# Nanobody design against an archaeal acylphosphatase

The starting design was a 122-residue nanobody (VHH), modelled with its CDR3 loop lying along a strand of the target, an archaeal acylphosphatase, and its CDR1 loop against the neighbouring helix. All structures here were computed, and every change in binding is likewise a prediction rather than a measurement.

Target sequence: MKRVHIFISGIVQGVFFRSNIKEKANKLNLKGFVKNLPNGKVEAIFEGKEENINEILKFCKKGPSGANIKDVEIKEGKVNNEFNSFEVRY

Starting nanobody: QVQLQESGGGLVQAGGSLRLSCAVSGSILRIFEMGWYRQAPGKQREFVASIGSSGSTSYRDSVKGRFTISRDNAKNTVYLQMNSLKPEDTAVYYCNALGIELRRGLRLGEYWGQGTQVTVSS

Predicted starting complex, target first:
Amino acid sequence: MKRVHIFISGIVQGVFFRSNIKEKANKLNLKGFVKNLPNGKVEAIFEGKEENINEILKFCKKGPSGANIKDVEIKEGKVNNEFNSFEVRY
Amino acid sequence: QVQLQESGGGLVQAGGSLRLSCAVSGSILRIFEMGWYRQAPGKQREFVASIGSSGSTSYRDSVKGRFTISRDNAKNTVYLQMNSLKPEDTAVYYCNALGIELRRGLRLGEYWGQGTQVTVSS
């Protein structure tokens, strides 16, 4: 079990990124959240199996159609089991 | 900066073998996956093989049983052993890596080599 906290920069809002991340996270049995930030970035936290986190990170680097991913910053941390589901936050 | 350096391409007769190598250098901290893609003239780049950090492999169906991907984690190097080569394997082969770069914090990156030509004559 691992926890990652990421910030995605580029043309990443208004391109269905959050809904696509939620769908992928549910299929990968990941917990956490995704949200748009006022500064134009997308923020997410994923908790789950490392191989599934690696898979969603691959998706985040590619992005959905219409997105342009310039950077993905990662902060790793200890799992603290604070999430029951994966949610879009506002 | 992360750099990928391919080697081992060349001209070989059908039925022959080649071994491609790709070394990753630079500020790479951790590599999730390394792999090989190829692009023939007039076609789109296509997946050939990949290997994860745990050694799990995947192959394009048309190369299964003929190609073997492996990696040396100590050297950050991936290899593609290509046996029983066919003219349709002729392409530029590109090394690919996905991982985390240490650059003012941790950054997710996807990296590509410049490619190495493989030509299989009939």

Residues are numbered sequentially along each chain, without an antibody numbering scheme. In CDR3, Leu106 and Leu108 formed backbone hydrogen bonds with the target's Ile74 and Val72, while Arg107 made salt bridges with Asp71 and Glu73 on the same strand. The binder's Phe32, Glu33, Leu98 and Glu110 met the helix carrying Asn54, Leu57, Lys58 and Lys61, and its Arg30 paired with the target's Glu76.

Each round applied an edit to the template, meaning the best design up to that point, and was compared with it.

## Round 1: Glu33Asp

Glu33Asp, in CDR1, was predicted to bind much more weakly. Glu33 had formed a salt bridge with the target's Lys58, and the variant could not be placed on the target with confidence. Aspartate keeps the charge but is one methylene shorter, so reach probably mattered here.

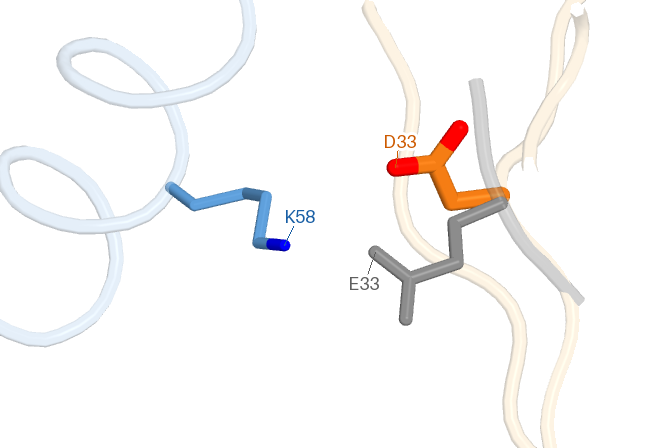
Glu33Asp near the target's Lys58, laid onto the template's pose, with the old side chain gray, the new one orange and target residues blue. Dashes in these pictures mark polar contacts in a single prediction; a bond that most other predictions lack is treated as absent in the text.

## Round 2: Leu108Thr

Leu108Thr, in CDR3, came out far behind in the prediction. Leu108 had rested against the target's Leu57, Val72 and Ile74, a hydrophobic patch between helix and strand. Threonine gave no reliable binding arrangement, perhaps because it is too short and polar to cover that patch.

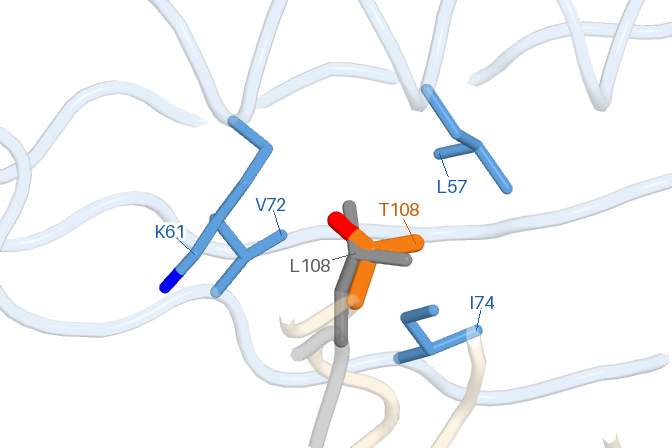
Leu108Thr laid onto the template's pose, with the target's Leu57, Lys61, Val72 and Ile74.

## Round 3: Arg107Leu

Arg107Leu was expected to reduce affinity sharply. This CDR3 arginine had lain across the target's Asp71 and Glu73 and formed salt bridges with both. Leucine offers those carboxylates neither charge nor hydrogen bonds, which may explain why the model no longer settled on a complex.

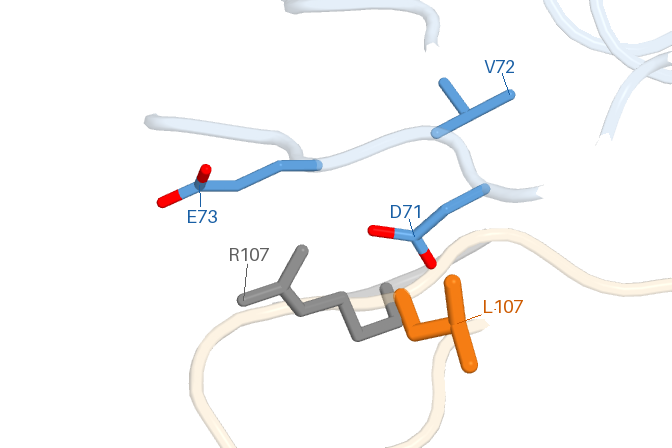
Arg107Leu superimposed on the template's pose, beside the target's Asp71, Val72 and Glu73.

## Round 4: Leu108Trp

Leu108Trp ranked lower than the template. The variant's placement was uncertain, so its contacts could not be compared with those of leucine. Tryptophan is amply hydrophobic, but its broad, rigid ring may fit poorly among the target's Leu57, Val72 and Ile74.

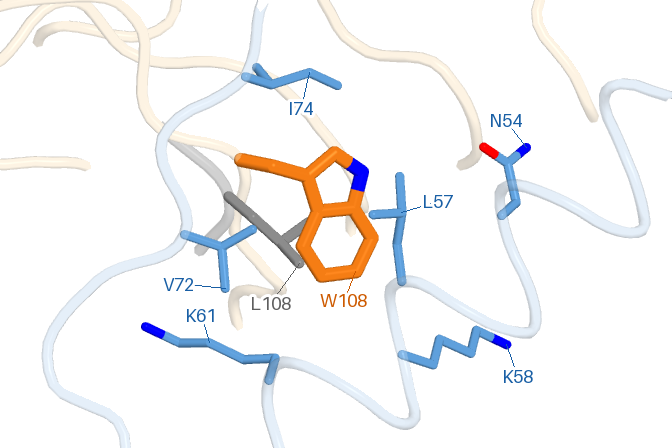
Leu108Trp with the target's Asn54, Leu57, Lys58, Lys61, Val72 and Ile74.

## Round 5: Ile100Leu

Ile100Leu, in CDR3, was predicted to be neutral. Both isomers lay against the target's Ile74, suggesting that either shape suits this contact. Elsewhere, the binder's Ser53 gained a hydrogen bond to Glu50, Leu98 reached Asn54, and Phe32 moved from Asn54 to Glu76, while Leu106 and Leu108 lost side-chain contact with Ile74. These changes apparently balanced out, and the template kept Ile100.

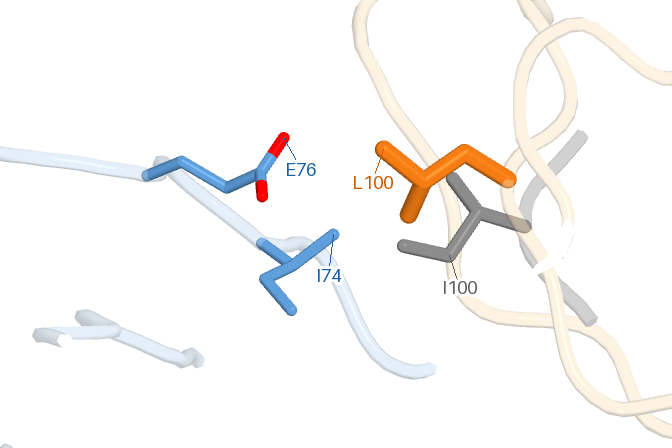
Ile100Leu beside the target's Ile74 and Glu76.

## Round 6: Leu108Asn

With Leu108Asn, the design was predicted to bind far more weakly. No dependable pose emerged. Asparagine is close to leucine in size and branching, but it would put a polar amide against the target's Leu57, Val72 and Ile74, so a similar outline seemed insufficient without a nonpolar surface.

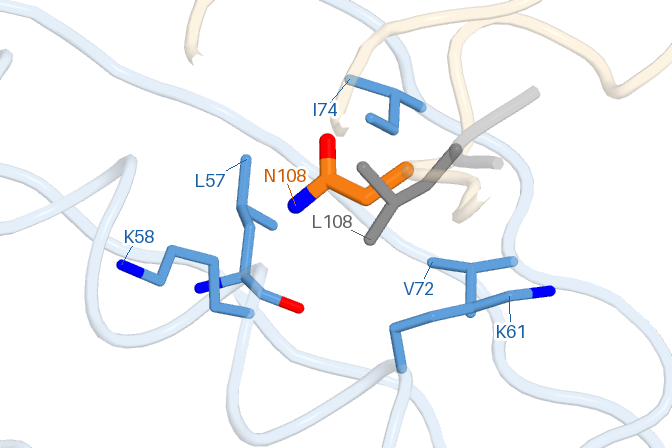
Leu108Asn laid onto the template's pose, among the target's Leu57, Lys58, Lys61, Val72 and Ile74.

## Round 7: Phe32Leu

Phe32Leu, in CDR1, came out far ahead in the prediction. Phenylalanine had pressed against the target's Asn54 and Leu57, whereas Leu32 made a backbone hydrogen bond to Asn54. Further hydrogen bonds appeared from the binder's Tyr37 to Lys58, and from Ser53 and Ser54 in CDR2 to Glu50. The smaller side chain probably let the nanobody settle closer to the helix. This variant became the template.

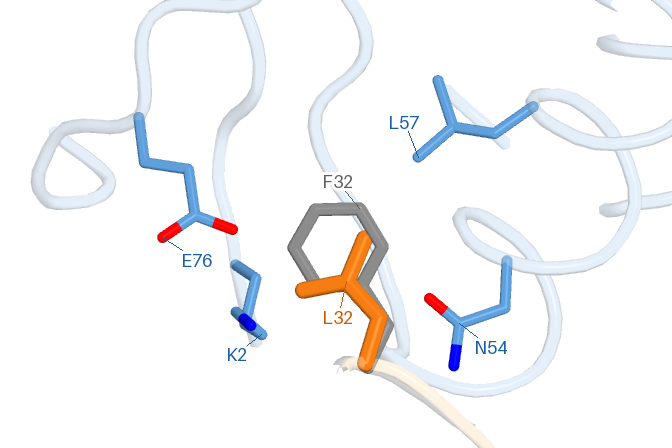
Phe32Leu with the old binder laid onto the new pose, near the target's Lys2, Asn54, Leu57 and Glu76.

## Round 8: Ser54Ile

Ser54Ile, in the binder's CDR2, left predicted affinity about the same. Serine had hydrogen-bonded to the target's Glu50 through both backbone and side chain, and isoleucine simply leaned on that residue. Either the bonds were worth little or the new packing compensated for them. Ser54 was retained.

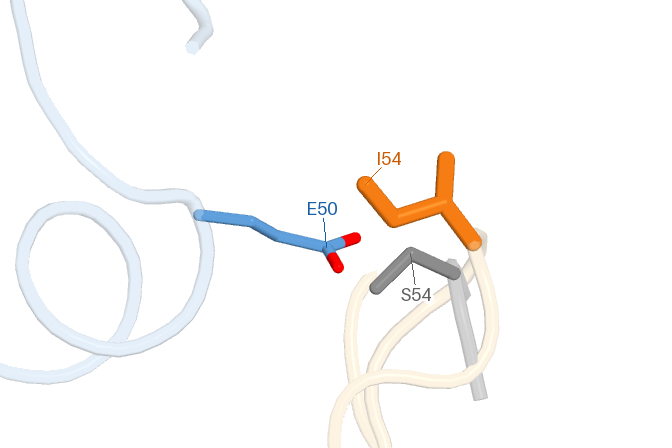
Ser54Ile next to the target's Glu50.

## Round 9: Leu108Tyr

Leu108Tyr was predicted to be strongly deleterious. In this template, Leu108 touched the target's Leu57 and Val72 and kept its backbone bond to Val72. With tyrosine, the position of the nanobody became uncertain. As with tryptophan, an aromatic ring seemed a poor match for the space beside the paired backbones.

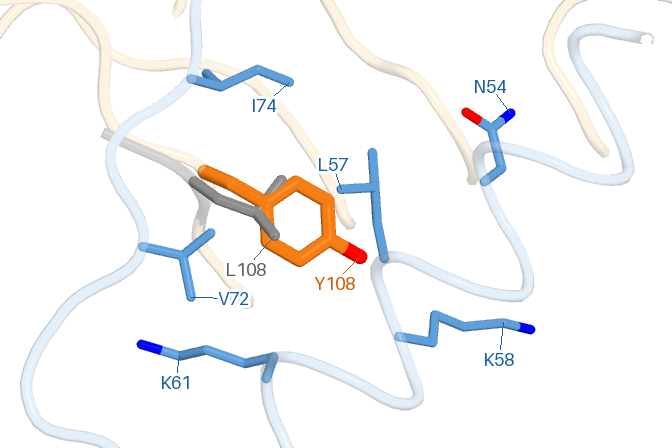
Leu108Tyr among the target's Asn54, Leu57, Lys58, Lys61, Val72 and Ile74.

## Round 10: Gly52Thr

Gly52Thr, in CDR2, was expected to enhance affinity. Glycine had only grazed the target's Glu50, and threonine made no persistent contact with the target. Elsewhere, the binder's Leu32 packed against Asn54, Leu98 against Lys61 and Leu106 against Glu76, while the hydrogen bonds from Leu32, Tyr37 and Ser53 disappeared. The contacts did not clearly explain the gain, though replacing a flexible glycine may have steadied the loop. Thr52 joined Leu32 in the template.

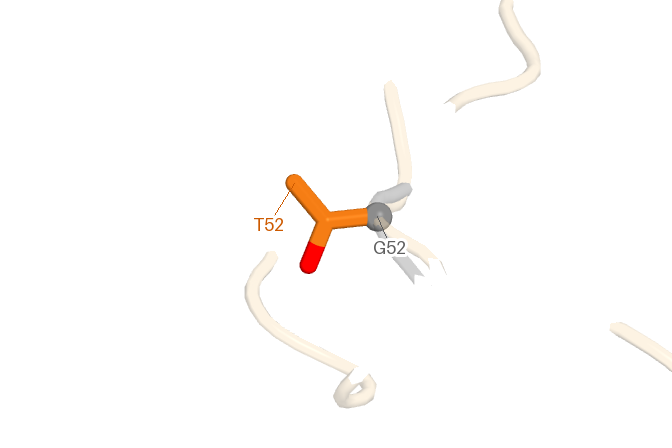
Gly52Thr with the old binder laid onto the new pose and no target residue close enough to draw.

## Round 11: Arg103Glu

Arg103Glu, in CDR3, came out behind in the prediction. Arginine had only brushed the target's Asp71, and glutamate found no lasting partner. The binder's Leu32 and Glu33 gained hydrogen bonds to Asn54, but the three packing contacts acquired in round 10 were lost. A negative charge near the acidic strand was plausibly repelled even without direct contact.

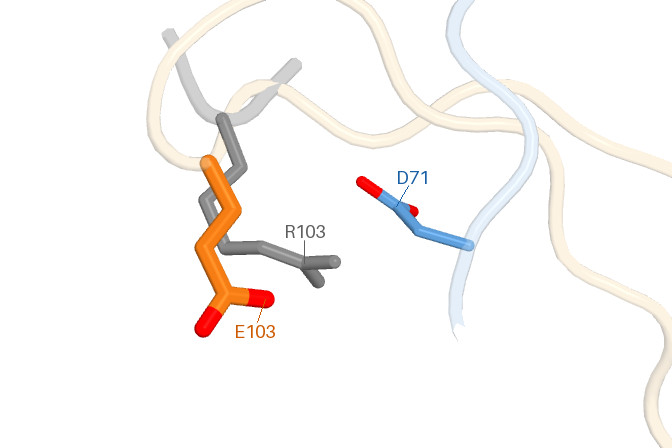
Arg103Glu near the target's Asp71.

## Round 12: Arg103Lys

Arg103Lys ranked about level with the template. Lysine did not hold arginine's marginal contact with the target's Asp71, but it preserved the positive charge. Together with round 11, this suggested that charge mattered more here than a particular contact. Arg103 stayed.

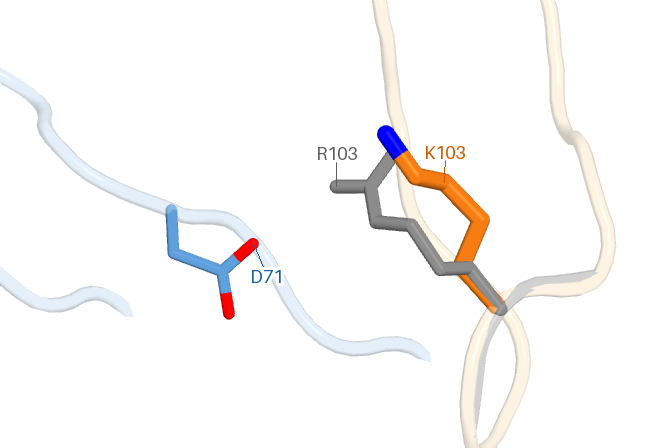
Arg103Lys near the target's Asp71.

## Round 13: Arg30Ser

The CDR1 edit Arg30Ser was predicted to weaken binding. Arginine had formed a salt bridge with the target's Glu76, although it also sat near the like-charged Lys2. Serine made no stable contact, and the binder's Leu106 came away from Glu76 too. The salt bridge therefore seemed to outweigh any repulsion from Lys2.

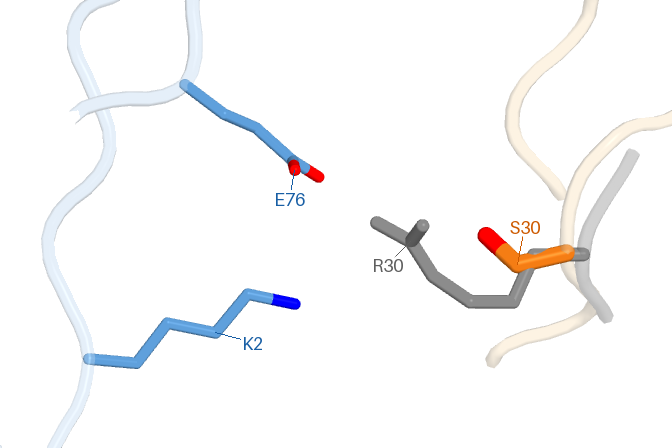
Arg30Ser with the target's Lys2 and Glu76.

## Round 14: Gly109Ser

Gly109Ser, in CDR3, made no appreciable difference to the prediction. Both residues only skimmed the target's Lys61. There appeared to be room for a small side chain but little for it to gain, and the template kept glycine.

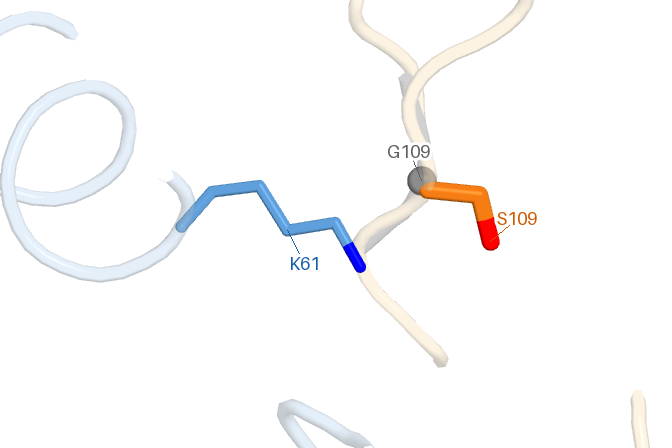
Gly109Ser beside the target's Lys61.

## Round 15: Leu98Asp

Leu98Asp, in CDR3, ranked far lower. Leu98 had packed against the target's Lys58 and Lys61, and the variant yielded no trustworthy pose. An acid might seem a natural partner for two lysines, but their side chains are mostly hydrocarbon. Leucine probably covered those nonpolar stems, where a short, charged aspartate would be costly to bury.

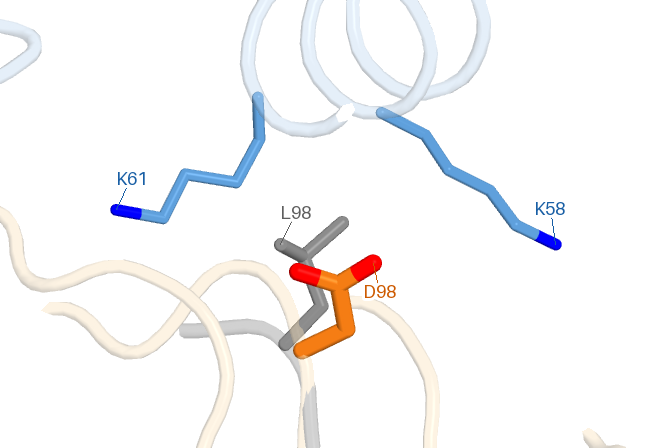
Leu98Asp overlaid on the template's pose, by the target's Lys58 and Lys61.

## Round 16: Leu108Tyr

Leu108Tyr, now on the template carrying Thr52, was again predicted to bind much more weakly. This time the complex could be interpreted. Tyrosine kept the backbone bond to the target's Val72 and leucine's contacts with Leu57, Lys61, Val72 and Ile74, and it also reached Lys58. However, the binder's Leu98 lost Lys61 and Leu106 lost Glu76, suggesting that the ring was accommodated at its neighbours' expense.

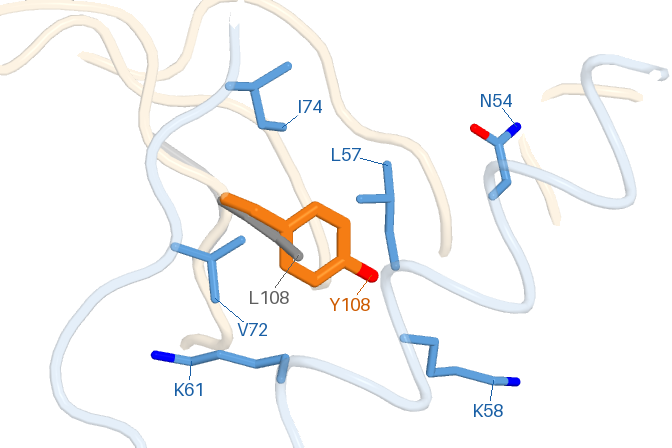
Leu108Tyr in the Thr52 background, with the target's Asn54, Leu57, Lys58, Lys61, Val72 and Ile74.

## Round 17: Leu29Tyr

Leu29Tyr, in CDR1, was predicted to bind more tightly. Leucine had made no consistent contact with the target, whereas tyrosine both lay against Glu76 and hydrogen-bonded to it. Its greater reach and its hydroxyl probably suited that carboxylate, which the binder's Arg30 also engaged. Tyr29 was carried into the template.

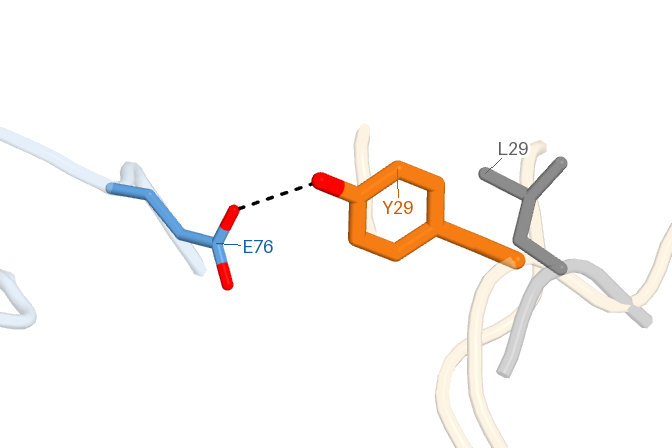
Leu29Tyr next to the target's Glu76.

## Round 18: Leu32Trp

Leu32Trp was expected to reduce affinity greatly. Leucine had sat against the target's Asn54 and Leu57. With tryptophan the nanobody shifted, and the ring touched Lys2, Leu57, Ile74 and Glu76, with a hydrogen bond to Glu76. The binder's Glu33, Tyr37 and Thr52 gained contacts with the helix, but Tyr29 lost its bond to Glu76 and Leu98 left Lys61. As in round 7, the smaller side chain seemed to fit better, despite the ring's additional contacts.

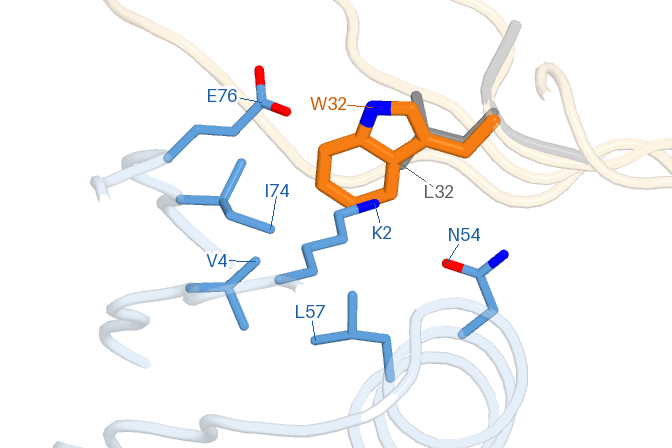
Leu32Trp with the old binder laid onto the new pose, among the target's Lys2, Val4, Asn54, Leu57, Ile74 and Glu76.

## The final design

The best design overall was that of round 17, carrying Leu29Tyr + Phe32Leu + Gly52Thr. It ranked far higher than the starting nanobody, and its interface was predicted with confidence.

Final sequence: QVQLQESGGGLVQAGGSLRLSCAVSGSIYRILEMGWYRQAPGKQREFVASITSSGSTSYRDSVKGRFTISRDNAKNTVYLQMNSLKPEDTAVYYCNALGIELRRGLRLGEYWGQGTQVTVSS

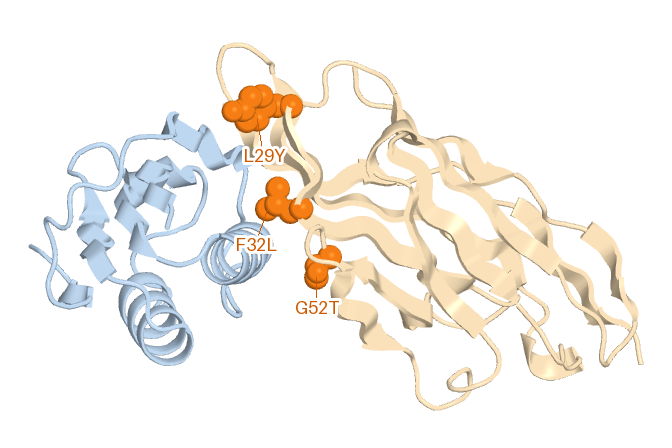
The final complex, with the target pale blue, the binder pale orange and the side chains that differ from the start as orange spheres.

## What this target wants from a binder

The predictions favored a CDR3 whose backbone paired with the target's Val72 and Ile74, with leucine at binder position 108 covering the patch around Leu57. Both smaller polar residues and larger aromatic ones ranked lower there. Nearby, they favored medium-sized aliphatic side chains: leucine at 32 against the target's Asn54 and Leu57, leucine at 98 against Lys58 and Lys61, and isoleucine or leucine at 100 against Ile74.

Around this core, the acidic strand was best met by positive or hydrogen-bonding groups. The binder's Arg107 and a basic residue at 103 faced the Asp71 end, while Arg30 and Tyr29 engaged Glu76. On the helix, the target's Lys58 appeared to need the full length of glutamate at binder position 33. Threonine was preferred to glycine at 52, probably for indirect reasons, and binder positions 54 and 109 tolerated the substitutions tried.

The predictions argued against aromatic rings at 32 or 108, acids at 98 or 103, shortening Glu33, and giving up the arginines at 30 or 107.